The target is the Arf-GAP domain of bovine Arf-GAP domain and FG repeat-containing protein 1.

Target sequence: EKHLKMLRDMTGLPHNRKCFDCDQRGPTYVNMTVGSFVCTSCSGSLRGLNPPHRVKSISMTTFTQQEIEFLQKHGNEVCKQIWLGLFDDRSSAIPDFRDPQKVKEFLQEKYEKKRWYVPPEQAKV

Starting minibinder, 66 residues: QRERERRRLFHDLFEYLIEEYPGEELERAFDSFDRALFNGENFERLMRRFLRRIIRILERLRRRRQ

Modelled complex:
Amino acid sequence: EKHLKMLRDMTGLPHNRKCFDCDQRGPTYVNMTVGSFVCTSCSGSLRGLNPPHRVKSISMTTFTQQEIEFLQKHGNEVCKQIWLGLFDDRSSAIPDFRDPQKVKEFLQEKYEKKRWYVPPEQAKV
Amino acid sequence: QRERERRRLFHDLFEYLIEEYPGEELERAFDSFDRALFNGENFERLMRRFLRRIIRILERLRRRRQ
């Protein structure tokens, strides 16, 4: 289908080849709340945030044109500049993504507390 | 179109099951199914394989709840 092909093409872009939240390769979900491509495990964790993020399987759900355009405008590269704009990869602790409590705490820091957030107007995009 | 509805139904089933039986095993099983479908494997064959795997997992989980 046209929208599925567009989404598959987007997952081929360098930044979208890995889950935005845990770096697992080959994401098959999208986070519609922020516009990122994520893995199945992180999609479940994102639904547990307060407020929950809206996540959708690329292959198992349908998308509106508005949703496609939103993902085209964002993607993992843009989301990195916004939600990890102040994150220092070399000095920051990345959680063990097999520990659900640590994953939840990391995602709460990123999205609920906006610990590394840079407003879109200031992000390098 | 009918396959699109089946895909949506299976997604809803997965979401229901992981809420009812939280755990890595169901997540891995569904991730394997979702990834194979994304890569273009046949939906009907995947569905049959997935259902057998899920039944096995749920039987183990129900025994642990007892």

The site spans strand residues Thr28 and Tyr29, a helix bearing Thr40 and Arg47, and a loop containing Ile58 and Met60. Throughout, three-letter names denote target residues, and binder residues are spelled out. All structures and outcomes here are computed rather than measured. Each design is compared with the working design, the best so far.

## Design 1

The starting binder has no reliable pose. What follows from changing phenylalanine 14 to glutamine, glutamate 19 to arginine, glutamate 27 to isoleucine and aspartate 34 to asparagine?

Result: The predicted effect is positive, and this becomes the working design. Glutamine 14 hydrogen-bonds to Tyr29, isoleucine 27 meets Ser41, and asparagine 34 touches Thr28 and hydrogen-bonds to Thr40. Arginine 19 finds no steady partner. The new amides may anchor the first two helices.

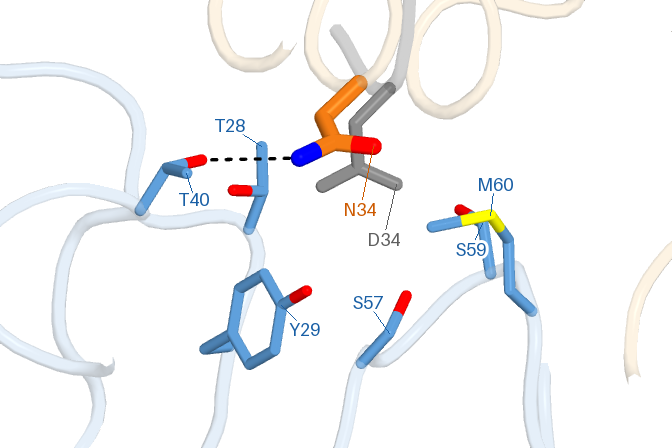
Aspartate 34 (old, gray) to asparagine (new, orange), with target Thr28 and Thr40 (blue). Throughout, dashed lines are the polar contacts of just the one model drawn; the discussion ignores those that don't recur across predictions.

## Design 2

Glutamate 15 salt-bridges Arg47, isoleucine 18 grazes Thr40 and Arg47, and phenylalanine 38 contacts Arg8, Thr11 and Ile58. What about glutamate 15 to tryptophan, isoleucine 18 to aspartate and phenylalanine 38 to threonine?

Result: The modelled interaction gets much weaker, with no reliable pose. Losing both salt bridge and aromatic packing may explain it.

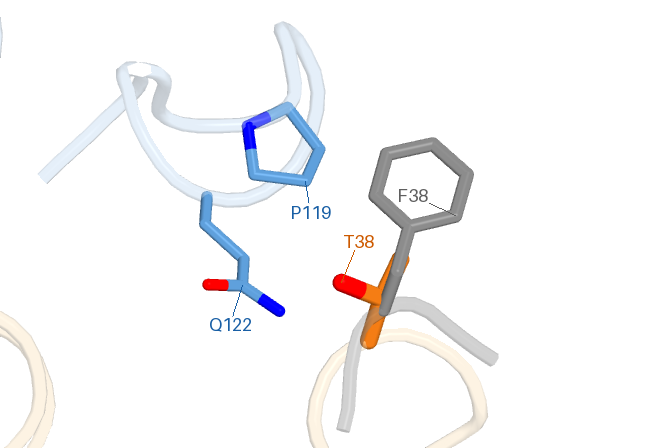
Phenylalanine 38 to threonine near Pro119 and Gln122, with the old binder overlaid on the new pose.

## Design 3

Arginine 7 contacts Ser59 and Met60; histidine 11 touches Tyr29, Ser57, Met60 and Thr61; arginine 35 hydrogen-bonds to Gln24 and Arg25. How do arginine 7 to lysine, histidine 11 to isoleucine and arginine 35 to lysine fare?

Result: This is expected to be a much stronger binder, and all three substitutions are kept. Lysine 7 and isoleucine 11 rest against Met60, while lysine 35 touches Gly26 and hydrogen-bonds to Arg25's backbone. Nonpolar isoleucine may suit Met60 better, though its contribution is not isolated.

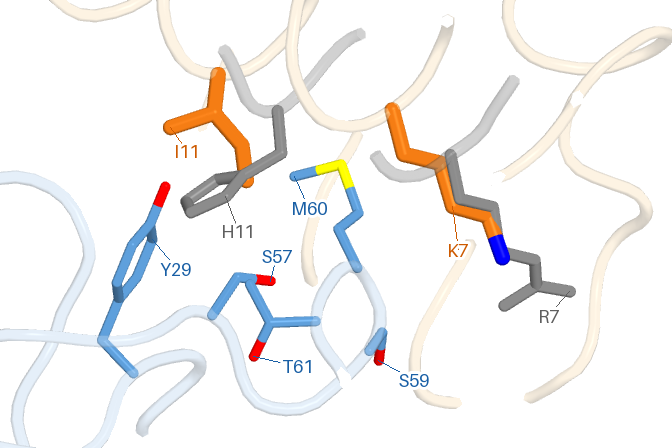
Histidine 11 to isoleucine and arginine 7 to lysine, beside Met60.

## Design 4

Does changing isoleucine 11 to alanine, glutamate 15 to phenylalanine and phenylalanine 38 to leucine matter, given their respective contacts with Met60, Arg47 and the Ile58 patch?

Result: The prediction is essentially unchanged, so the working design stays. Alanine still reaches Met60, leucine retains Ile58, and phenylalanine 15 covers Tyr29, Arg47 and Val55, perhaps offsetting the lost salt bridge.

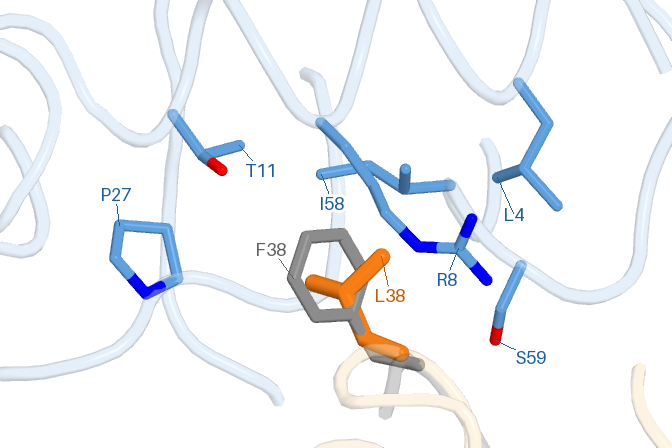
Phenylalanine 38 to leucine, near Arg8 and Ile58.

## Design 5

What happens with glutamine 14 to valine, asparagine 34 to tyrosine, lysine 35 to glutamine and leucine 37 to tyrosine? The first three currently hydrogen-bond to Tyr29, Thr40 and Arg25, while the leucine touches Ser59 and Met60.

Result: The predicted effect is strongly negative, leaving placement uncertain. Lost hydrogen bonds and crowding by the tyrosines are plausible causes.

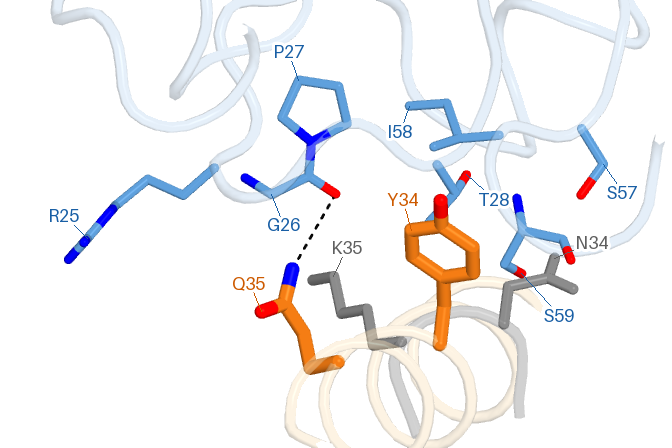
Asparagine 34 to tyrosine and lysine 35 to glutamine, near Arg25 and Thr28.

## Design 6

How about glutamate 24 to tryptophan, isoleucine 27 to asparagine and lysine 35 to asparagine, replacing partners of Arg98, Ser41 and Arg25, respectively?

Result: A much weaker binder is expected, and no dependable pose emerges. Reduced nonpolar packing at position 27 may contribute.

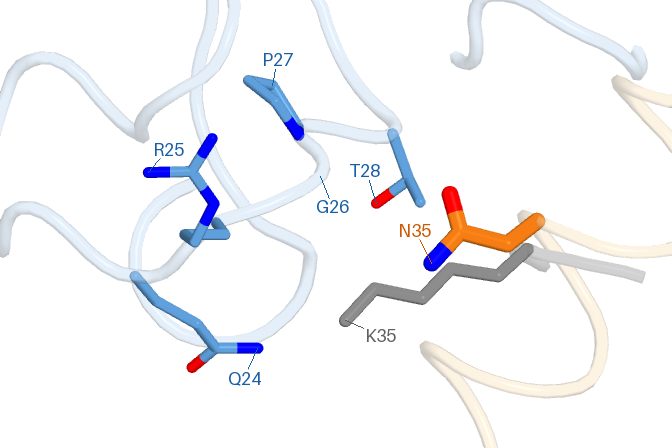
Lysine 35 to asparagine, near Arg25 and Gly26.

## Design 7

Phenylalanine 10 touches Met60, aspartate 31 Thr40, and phenylalanine 38 the Ile58 patch; asparagine 39 lacks a steady partner. What of phenylalanine 10 to threonine, aspartate 31 to glutamine, phenylalanine 38 to aspartate and asparagine 39 to phenylalanine?

Result: The modelled interaction gets far weaker and loses its defined pose. A carboxylate probably suits nonpolar Ile58 poorly.

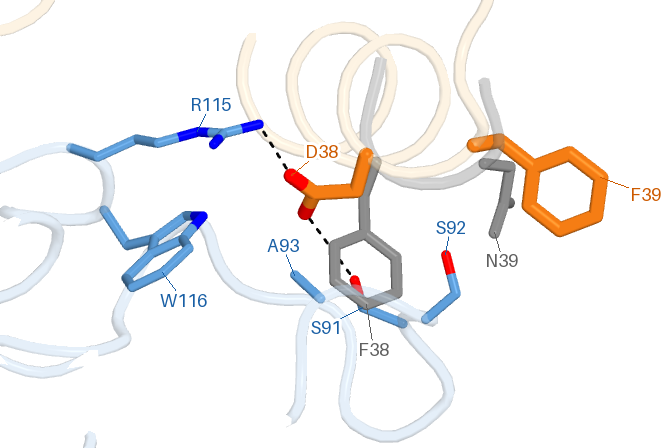
Phenylalanine 38 to aspartate and asparagine 39 to phenylalanine near Arg115 and Trp116, with the old binder overlaid.

## Design 8

What do lysine 7 to valine, glutamine 14 to leucine and lysine 35 to threonine do, where the originals meet Met60, Tyr29 and Arg25?

Result: The predicted effect is sharply negative, with no trustworthy placement. Leucine cannot keep the hydrogen bond to Tyr29, a possible cause.

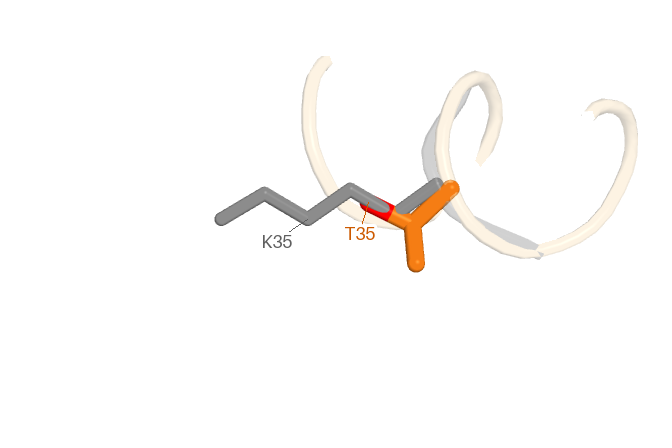
Lysine 35 to threonine, with the old binder overlaid and no target residue close enough to draw.

## Design 9

What comes of glutamate 15 to leucine, isoleucine 27 to tyrosine and lysine 35 to threonine, at the contacts with Arg47, Ser41 and Arg25?

Result: Modelled strength stays about level, and nothing is kept. Leucine lies across Tyr29, Ser43, Gly44 and Arg47, tyrosine hydrogen-bonds to Gln24, and threonine only grazes Thr28. Aspartate 12 takes over the Arg47 salt bridge, so gains may balance losses.

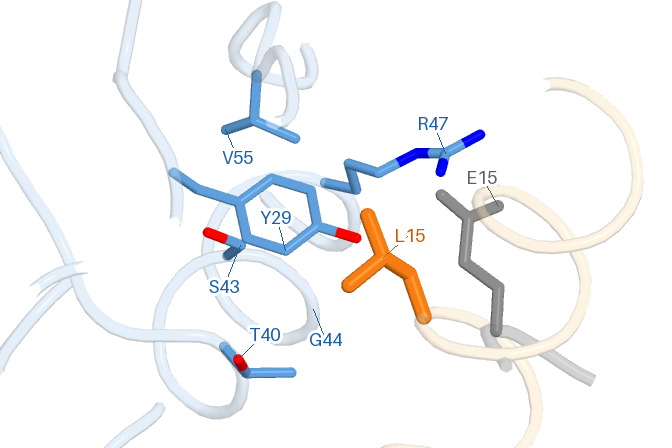
Glutamate 15 to leucine, near Tyr29 and Arg47.

## Design 10

Consider glutamate 15 to tryptophan, aspartate 31 to histidine, lysine 35 to glutamine and leucine 37 to asparagine. The originals touch Arg47, Thr40, Arg25 and Met60, respectively. What changes?

Result: The modelled interaction gets weaker. The new residues hydrogen-bond to Ser43, Thr40, Arg25 and Ser59, respectively, but position 37 loses Met60, which may outweigh those bonds.

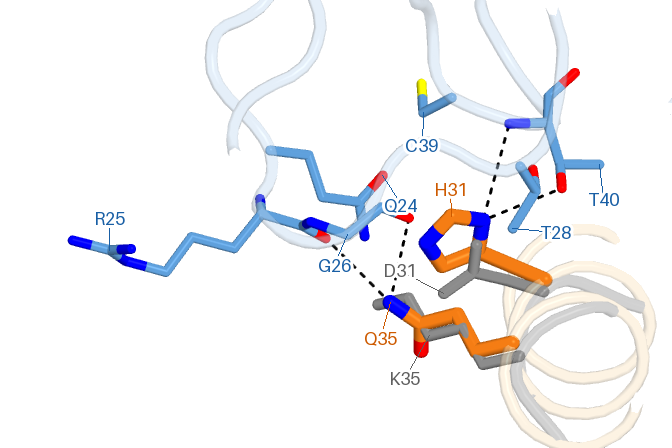
Aspartate 31 to histidine and lysine 35 to glutamine, near Arg25 and Thr40.

## Design 11

Lysine 7 touches Met60, glutamate 15 Arg47 and aspartate 31 Thr40, while phenylalanine 43 skims Met60. How do lysine 7 to methionine, glutamate 15 to glutamine, aspartate 31 to leucine and phenylalanine 43 to leucine perform?

Result: This is expected to be a far weaker binder. Without a credible pose, contacts cannot identify the cause.

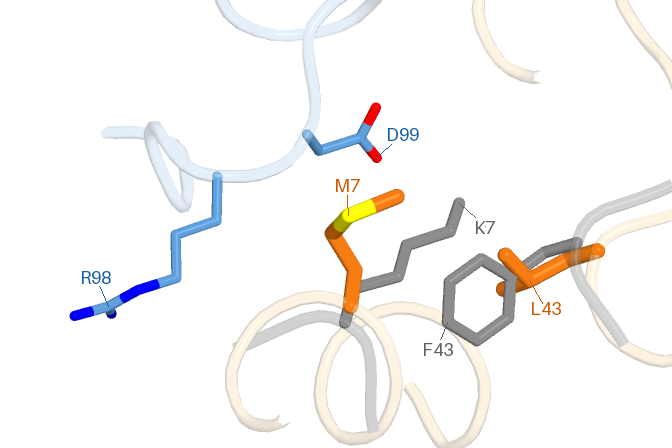
Lysine 7 to methionine and phenylalanine 43 to leucine near Arg98 and Asp99, with the old binder overlaid.

## Design 12

Arginine 4 touches Thr62 and phenylalanine 38 the Ile58 patch; leucine 46 has no steady target contact. What about arginine 4 to glutamate, phenylalanine 38 to leucine and leucine 46 to alanine?

Result: The predicted effect is strongly negative. Glutamate 4 approaches Glu1, and the Arg47 salt bridge and Thr40 hydrogen bond disappear. Design 4 tolerates leucine 38, so charge repulsion or a loosened binder core seems likelier.

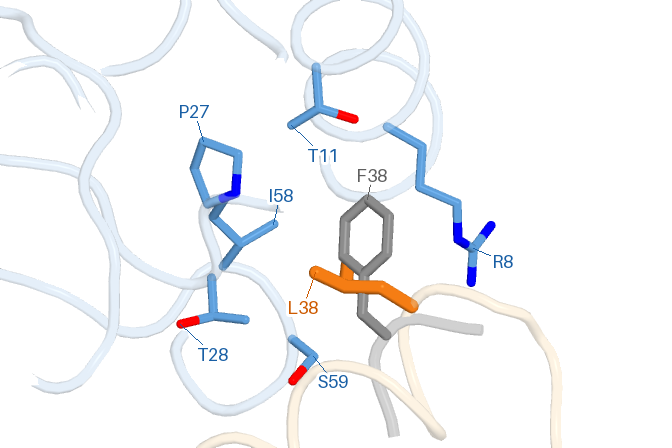
Phenylalanine 38 to leucine, near Thr28, Ile58 and Ser59.

## Design 13

What follows aspartate 31 to asparagine, phenylalanine 38 to tyrosine and glycine 40 to aspartate? The first two touch Thr40 and the Ile58 patch, and the loop glycine brushes Arg8.

Result: Modelled binding gets much weaker, with no settled pose. The loop may need glycine's flexibility, or tyrosine's hydroxyl may fit poorly.

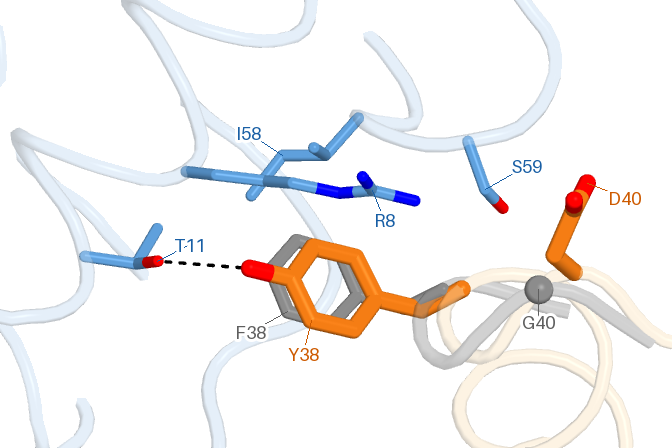
Phenylalanine 38 to tyrosine and glycine 40 to aspartate, near Arg8 and Ile58.

## Design 14

Isoleucine 11 and leucine 37 touch Met60, and glutamate 24 touches Arg98. What do isoleucine 11 to histidine, glutamate 24 to glutamine and leucine 37 to serine bring?

Result: A far weaker binder is expected. Histidine retains Met60 and serine hydrogen-bonds to Ser59, but binder positions 7, 10 and 37 all lose Met60, suggesting that enclosing it matters.

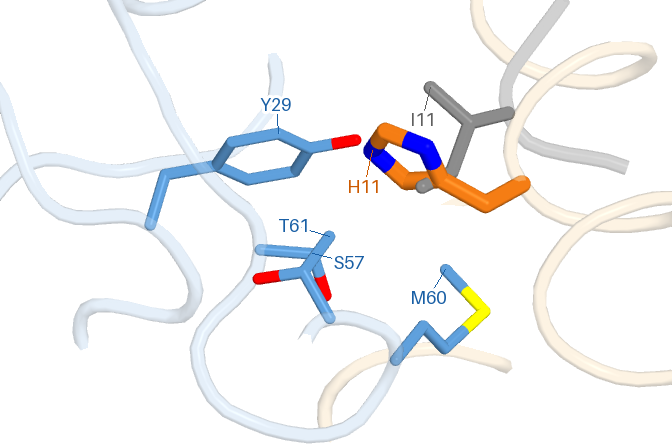
Isoleucine 11 to histidine, near Met60 and Thr61.

## Design 15

Glutamate 15 salt-bridges Arg47, glutamate 24 touches Arg98, and asparagine 39 has no steady partner. How do glutamate 15 to glutamine, glutamate 24 to proline and asparagine 39 to arginine fare?

Result: The modelled interaction gets much stronger, and all three join the working design. Glutamine 15 hydrogen-bonds to Tyr29 and Ser43 while still touching Arg47. Proline makes no steady contact, and arginine grazes Arg8. The new bonds probably help, although design 11 shows that this glutamine is no guarantee.

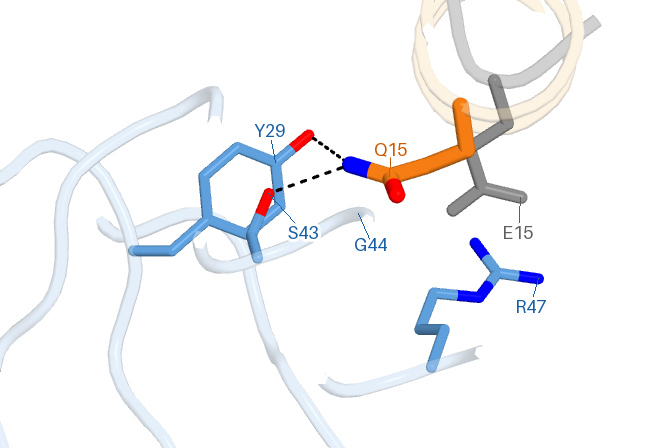
Glutamate 15 to glutamine, near Tyr29, Ser43 and Arg47.

## Design 16

Isoleucine 11 touches Ser57 and Met60, glutamine 15 bridges Tyr29 and Ser43, and isoleucine 27 meets Ser41. What of isoleucine 11 to methionine, glutamine 15 to serine and isoleucine 27 to threonine?

Result: The predicted effect is heavily negative. Methionine packs more widely and threonine keeps Ser41, but serine hydrogen-bonds to Arg47 instead, perhaps being too short to maintain the bridge.

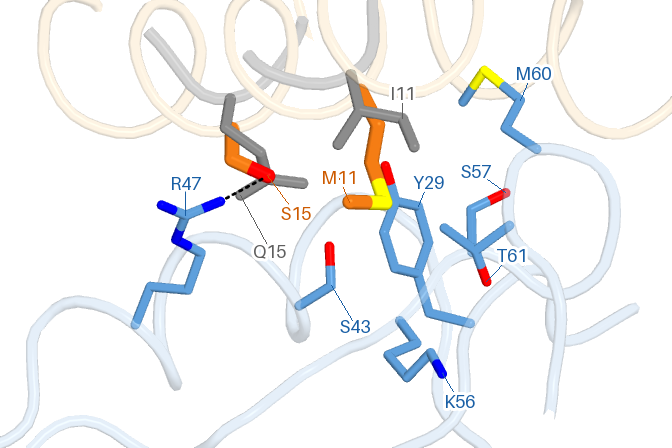
Isoleucine 11 to methionine and glutamine 15 to serine, near Tyr29, Arg47 and Met60.

## Design 17

Phenylalanine 10 touches Met60, phenylalanine 38 contacts Arg8, Ile58 and Ser59, and isoleucine 54 lacks a steady target partner. What happens with phenylalanine 10 to methionine, phenylalanine 38 to leucine and isoleucine 54 to valine?

Result: The predicted effect is roughly neutral, and the working design stands. Methionine and leucine keep those partners, suggesting that neither ring is essential.

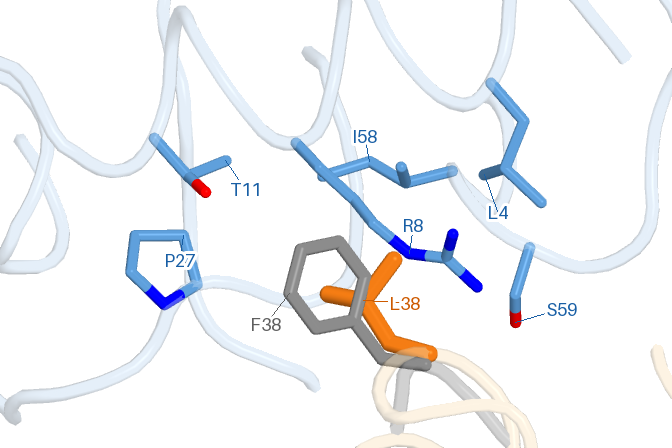
Phenylalanine 38 to leucine, near Arg8, Ile58 and Ser59.

## Design 18

Lysine 7 and leucine 37 touch Met60, while asparagine 34 contacts Thr28 and Thr40. What about lysine 7 to valine, asparagine 34 to glutamine and leucine 37 to serine?

Result: The modelled interaction gets far weaker, and its pose is unresolved. The longer amide may misfit at Thr40 while smaller side chains uncover Met60.

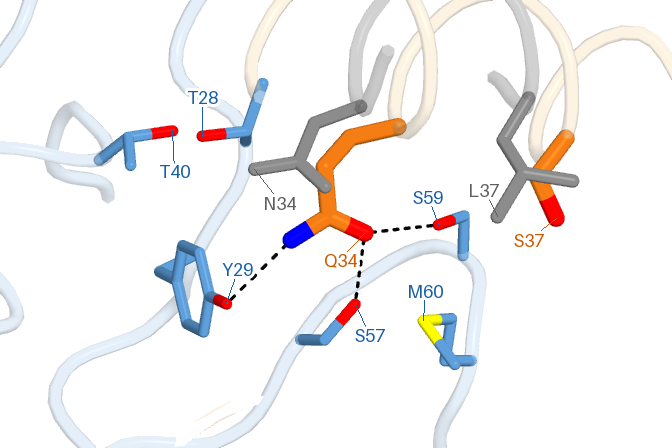
Asparagine 34 to glutamine and leucine 37 to serine, near Thr40 and Met60.

## What the target wants

Design 15 is the overall best, combining its substitutions with those of designs 1 and 3. It has a confidently modelled interface and is expected to be a much stronger binder than the start.

Final sequence: QRERERKRLFIDLQQYLIREYPGPELIRAFDSFNKALFRGENFERLMRRFLRRIIRILERLRRRRQ

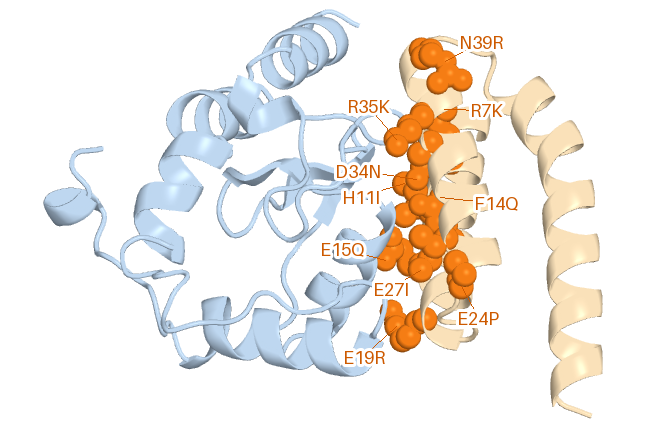
The final complex, with the target pale blue, the binder pale orange and side chains changed from the start as orange spheres.

The predictions favor enclosing Met60 with nonpolar side chains at binder positions 10, 11 and 37, joined by lysine 7. They also favor phenylalanine or leucine 38 against Ile58, and a sizeable residue such as isoleucine 27 against Ser41.

The preferred hydrogen bonds run from glutamines 14 and 15 to Tyr29, from glutamine 15 to Ser43, from aspartate 31 and asparagine 34 to Thr40, and from lysine 35 to Arg25's backbone.

The predictions discourage polar residues at binder positions 37 and 38, replacing the amides at 14 and 34, and placing an acid near Glu1. Because the substitutions always come in groups, each single-position preference remains an inference.